The target is a cupin from Neomicrococcus.

Target sequence: MTKQSQEQVDRYIALMERQTSEGPTKHAVHELVRDGQLSQLLVYLAEGGQLSDHPKPPAAALQVLRGTITVAWTGENGVAQQEEIATGDLFVLPNAVHNVSPLGGAACFLLTRVVA

Starting minibinder: SWEELEEYARSYPAYLEVADNEEEAKESNLYGMLFSLEYVGIDPKEVAKRLSKEEFIELMDDPEKAVEKFKELKEEIEKEKNQ

Structure prediction before any mutation:
């Protein structure tokens, strides 16, 4: 498995920024790591973008690399929940259907998940 | 680098897993792939002249074949500059 340098990650982010600026979506995804069931996705959200409601995969956590995101879901008691995750922060995704939006501008995060 | 271009192409299935609209994600990935050609010294406009949208989509299903095709195109483009 080849090392992914910060310089390479920055190039992918710049590419995804351009992709979301000129293409039909305000989100883009690039898989940085696939090692068996371990998957790490680089996710870029342009201002106004969103990853819509998703069921939780078996295990997933994220770390914000640039900007800030909001993760929103419905709690066990039926009450709306959200968390703001700033650059550098880690967050384990809730065991619930959730969505992810950028807050105050474009954002990028690393999603680590277990896949089938 | 060519490795980076291939790695970008290999990400396409992962994007489809998380996208709400597969057709939009597919088209979005064409833009990303096209722009990534600059990282290997290829002018995206020259590639757009030589490949149809359908051909480009077909290449995204096979990253190793895509890299081989883009290497061929790069040589063709450079030869035309020298004529």
């Amino acid at each position: 498995m080849t090392k992914q340098s910060q310089e390479q990650v920055d190039r992918y982010i710049a590419l995804m920024e351009r992709q979301t600026s000129e293409g039909p979506t305000k989100h883009a995804v690039h898989e940085l790591v696939r090692d068996g069931q371990l998957s790490q996705l680089l996710v870029y959200l342009a201002e106004g973008g969103q990853l819509s409601d998703h069921p939780k995969p078996p295990a997933a956590a994220l770390q914000v690399l640039r900007g800030t995101i909001t993760v929103a879901w419905t709690g066990e008691n039926g009450v709306a929940q959200q968390e703001e995750i700033a650059t550098g922060d880690l967050f384990v995704l809730p065991n619930a259907v959730h969505n992810v939006s950028p807050l105050g501008g474009a954002a990028c995060f690393l999603l680590t998940r277990v896949v089938a | 680098s060519w490795e980076e271009l291939e790695e970008y192409a290999r990400s396409y299935p992962a994007y489809l897993e998380v996208a709400d609209n597969e057709e939009e994600a597919k088209e979005s990935n064409l833009y990303g792939m096209l722009f990534s050609l600059e990282y290997v010294g290829i002018d995206p406009k020259e590639v757009a002249k030589r490949l149809s949208k359908e051909e480009f989509i077909e290449l995204m299903d096979d990253p190793e074949k895509a890299v081989e095709k883009f290497k061929e195109l790069k040589e063709e483009i450079e030869k035309e500059k020298n004529q």

All structures and binding outcomes here come from computer prediction, with nothing measured in the lab.

The first mutant is A14→E, in binder helix 1, where the alanine rests against target E31. What happens to predicted binding is that it drops sharply, and the binder no longer has a reliable placement. A likely reason is that the swap pushes a larger, negatively charged side chain up against another acid.

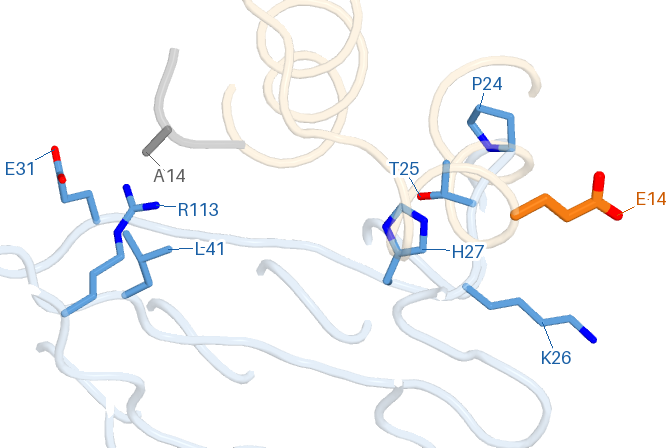
A14→E near target E31, L41 and R113, with the old side chain gray, the new one orange and target residues blue. Throughout, dashed lines are the polar contacts of just the one model drawn; the text goes by what most predictions agree on, which may be fewer bonds.

E24→R changes a helix 2 glutamate that only grazes target P24 and T25. As long as this swap is included, the binder is expected to fall far short of the parent sequence. No dependable complex emerges. The charge reversal may matter, but such light contacts don't explain the loss.

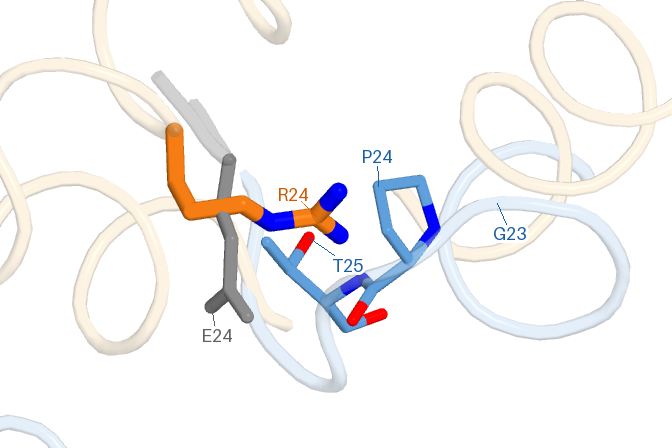
E24→R beside target G23, P24 and T25.

E27→P replaces a helix 2 residue that leans on target P24. Applied to this binder, it is predicted to be highly detrimental, leaving the docking uncertain. Proline lacks the backbone NH that a helix needs for hydrogen bonding, so it probably distorts the stretch facing this target loop.

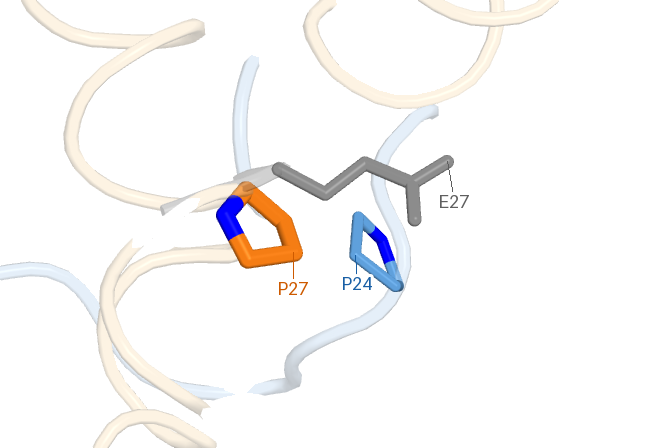
E27→P next to target P24.

E4→I alters a helix 1 glutamate that forms a salt bridge with target R11 and touches target Y12. Modeling suggests that the binder retains about the same affinity, and the swap is not kept. Isoleucine still meets Y12 but gives up the bridge. Elsewhere, binder S11 loses target H30, binder A14 trades target E31 for L41, and binder Y15 gains hydrogen bonds to target Q19 and the V29 backbone. These changes may roughly cancel.

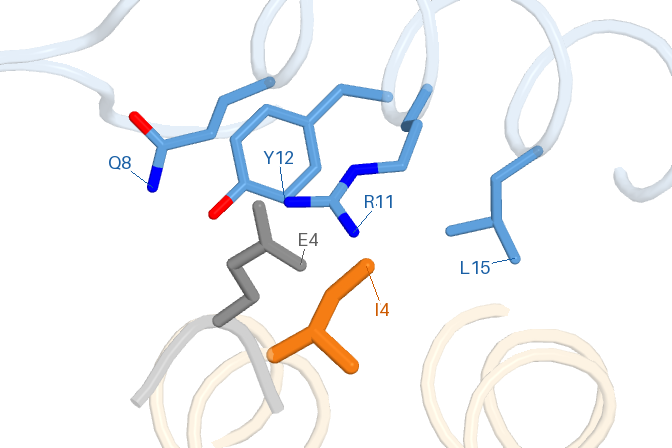
E4→I among target Q8, R11, Y12 and L15.

E17→L acts on another helix 1 salt bridge, this one with target R113. Predicted binding goes down steeply, with no trustworthy bound arrangement. Leucine cannot pair with arginine's charge, which suggests that this bridge matters more than the one at binder position 4.

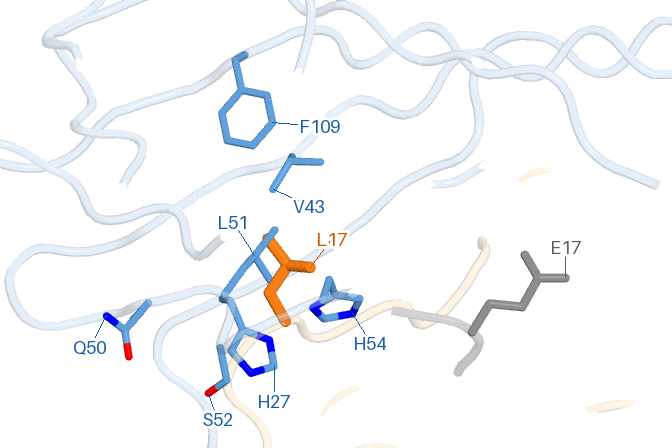
E17→L with target H27, S52 and H54 among the surrounding residues.

S28→A involves a helix 2 serine that nestles against target P24 and T25 and hydrogen bonds to target Q19 and T25. With alanine here, the binder is expected to underperform the parent sequence, and its position on the target becomes unclear. Alanine is similarly small, so the missing hydroxyl and its hydrogen bonds are the likely cause.

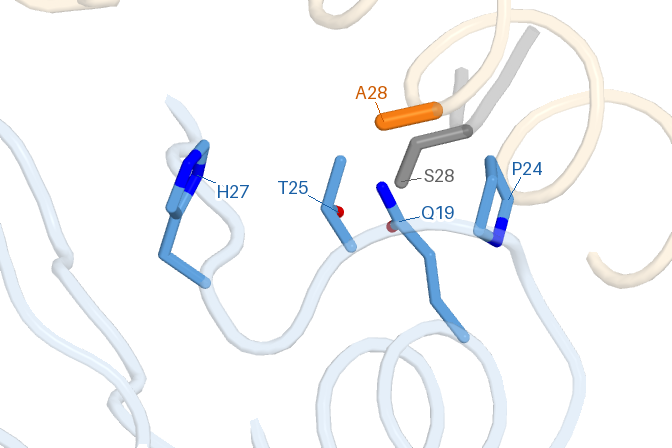
S28→A near target Q19, P24, T25 and H27.

D20→T sits in the loop after binder helix 1, where aspartate hydrogen bonds to target S52. The swap is predicted to be detrimental to binding, and no convincing complex forms. Threonine can hydrogen bond too, but its branched, neutral side chain may not reproduce aspartate's geometry.

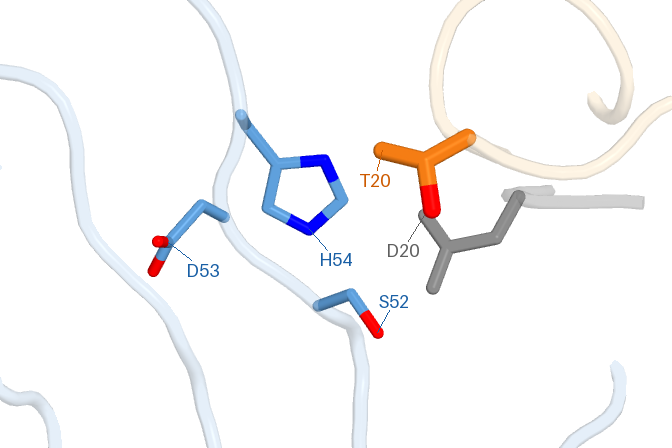
D20→T beside target S52, D53 and H54.

A19→Q changes the neighboring loop residue, which just brushes target H27. Modeling suggests that the binder loses a great deal of affinity and has no settled docking position. Perhaps the loop has no room for glutamine, though the contacts alone can't show that.

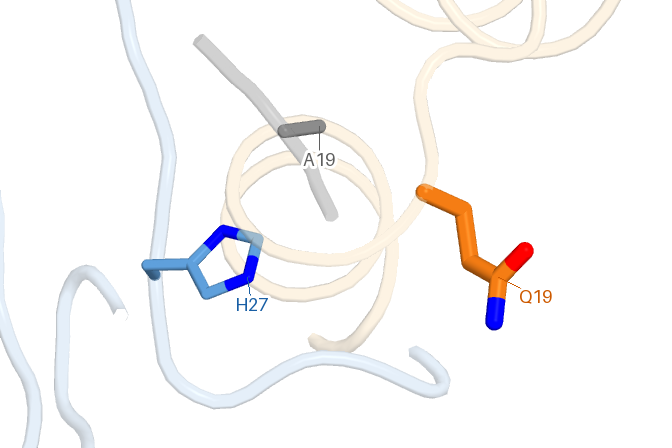
A19→Q next to target H27.

A14→D returns to the binder alanine lying against target E31. What happens to computed binding is that it falls a long way, again without a reliable placement. Both the shorter and the longer acid do badly, consistent with repulsion from E31, although crowding could also explain both.

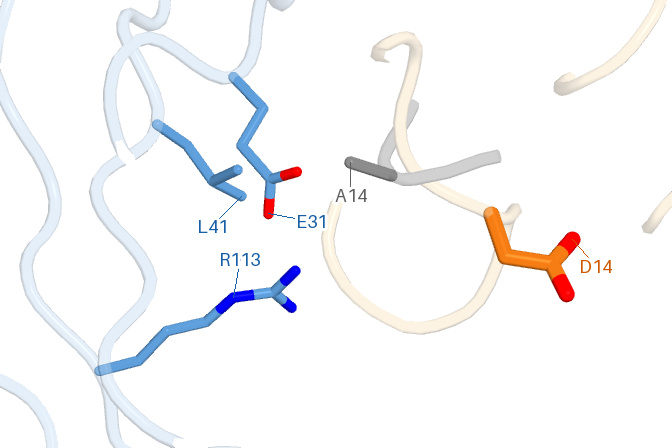
A14→D near target E31, L41 and R113.

E24→H revisits the binder glutamate at the fringe of target P24 and T25. As long as histidine is there, the binder is predicted to trail the parent sequence badly, with its docking unresolved. Histidine is mostly neutral, so charge reversal cannot account for both swaps here. Losing the acid or adding bulk might.

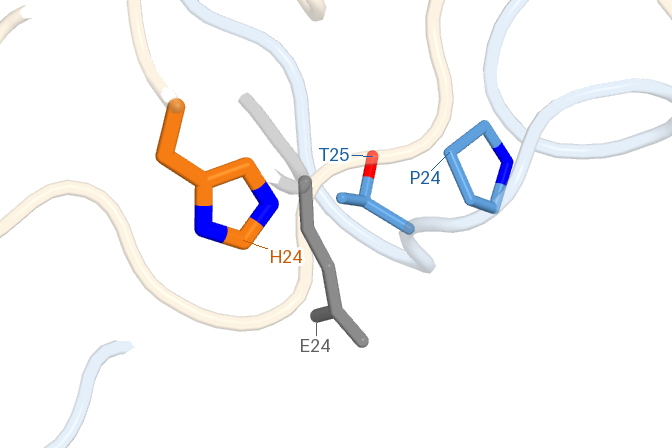
E24→H beside target P24 and T25.

E4→D shortens the helix 1 acid that pairs with target R11 and touches target Y12. Applied to this binder, it is predicted to be beneficial, and the mutant becomes the parent sequence. Aspartate keeps both interactions and also lies against R11, while binder E7 switches from hydrogen bonding with Y12 to packing against it. The shorter side chain may let the binder and target helices sit more snugly together.

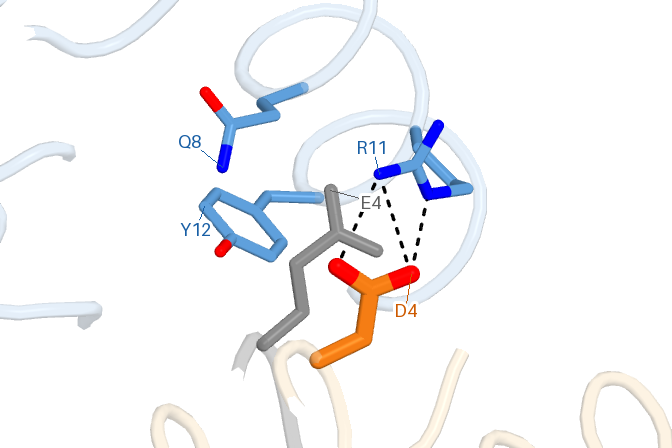
E4→D among target Q8, R11 and Y12.

F56→K, made with D4 in place, changes a helix 4 phenylalanine that has no persistent contact with the target. Modeling suggests a large gain in affinity, and this swap also joins the parent sequence. Lysine makes no lasting target contact either, so the interface doesn't explain the result. An indirect effect on the binder's fold or overall charge is possible.

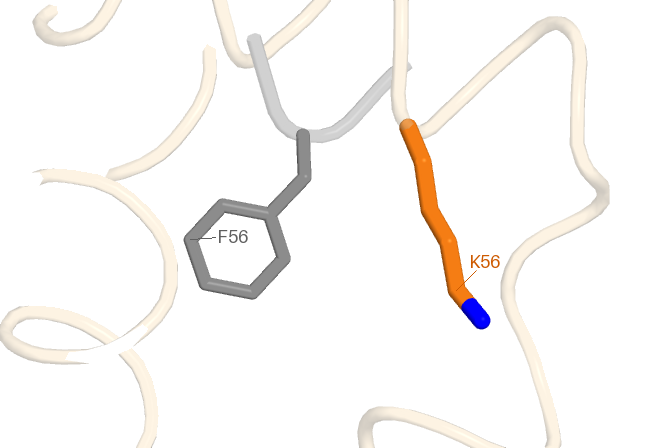
F56→K in the binder, with no target residue near enough to draw.

Y15→L replaces a helix 1 tyrosine that lies along target H27, A28 and V29 and hydrogen bonds to target T25 and H27, including the H27 backbone. Predicted binding goes down. Leucine only skims V29, and binder S11 loses its hydrogen bond to target H30, although binder E24 now presses on target P24. Leucine seems to lack the reach and polarity this strand calls for.

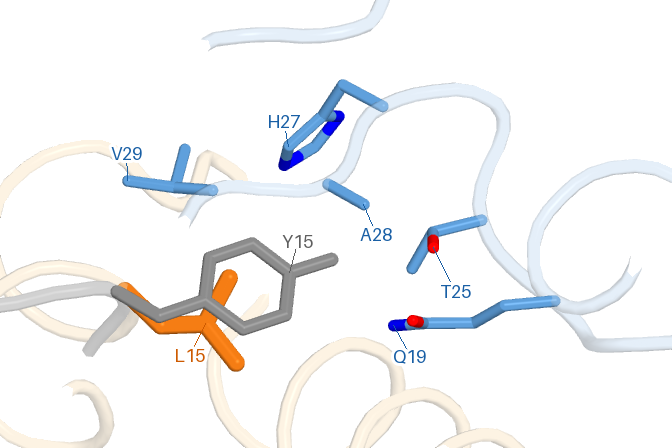
Y15→L facing target T25, H27, A28 and V29.

Y15→R puts a long, charged side chain in place of that same tyrosine on the target strand. With this swap included, the binder is expected to lag far behind the parent sequence. Arginine contacts target V29 and hydrogen bonds to its backbone, but drops the tyrosine's other partners. Despite some new contacts, such as binder E24 with target H27, binder E3 loses target Q8 and binder D4 stops packing against target R11 and Y12. Without the flat ring, helix 1 may sit differently.

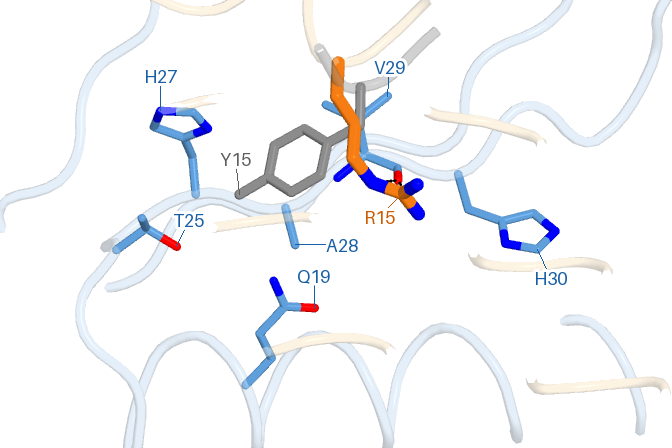
Y15→R facing target T25, H27, V29 and H30.

E3→R reverses the charge of a helix 1 residue that hydrogen bonds to target Q8 in the parent sequence. It is predicted to be strongly detrimental to binding. Arginine finds no stable partner, binder D4 loses its packing with target R11 and L15, and binder Y15 loses a hydrogen bond to target H27. A positive charge in the vicinity of R11 may unsettle this end of the helix.

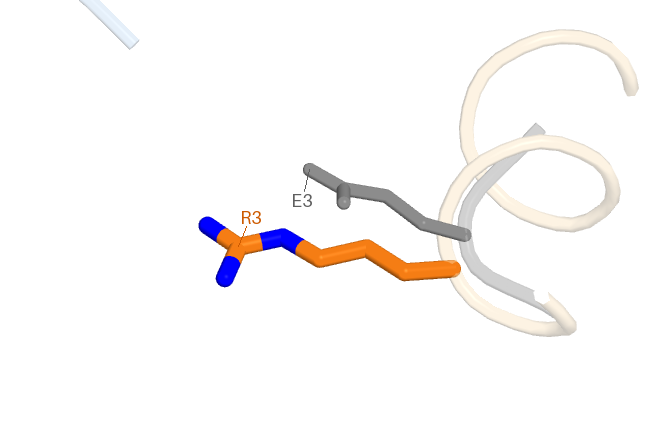
E3→R in the binder, with no target residue within drawing range.

Y8→F removes the hydroxyl from a helix 1 tyrosine that contacts target L15, Q19 and H30 and hydrogen bonds to Q19. Modeling suggests that the binder loses affinity. The ring still meets L15 and H30, but the Q19 interactions disappear, as does the hydrogen bond from binder S11 to H30. The hydroxyl probably helps hold this patch in register.

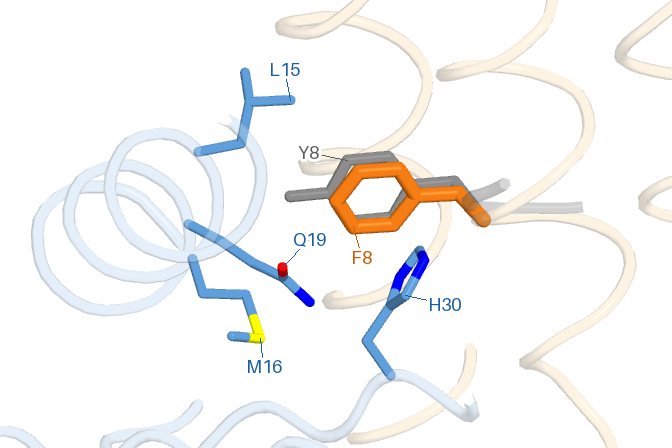
Y8→F among target L15, M16, Q19 and H30.

The best design overall is E4→D/F56→K, predicted to bind far better than the starting minibinder, with a confidently modeled interface.

Its sequence: SWEDLEEYARSYPAYLEVADNEEEAKESNLYGMLFSLEYVGIDPKEVAKRLSKEEKIELMDDPEKAVEKFKELKEEIEKEKNQ

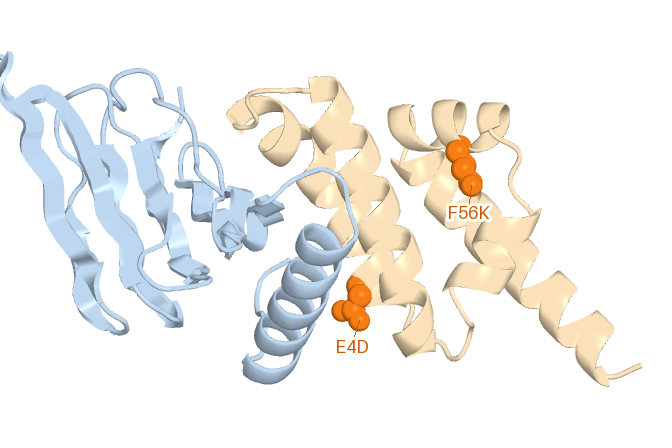
The whole complex, with the target pale blue, the binder pale orange and the E4→D/F56→K side chains as orange spheres.

For this target, the predictions favor a binder whose first two helices combine packing with specific hydrogen bonds. They prefer tyrosine at binder position 8, against target L15, Q19 and H30, and at position 15, along target H27 to V29. Serine at binder position 28 supplies a small hydroxyl beside target Q19 and T25. Binder Y31, F35 and Y39 add aromatic packing, though no swap tests them.

Around that center, the predictions favor acids: binder E3 for target Q8, D4 for target R11, E17 for target R113 and D20 for target S52. Position 4 tolerates isoleucine but does best with aspartate. Binder E24 and K56 are also preferred, for reasons the contacts leave open. The things to avoid in the binder are acids at position 14, a larger residue such as glutamine at 19, proline at 27, arginine at 3, 15 or 24, and swaps that strip the hydroxyls from Y8, Y15 or S28.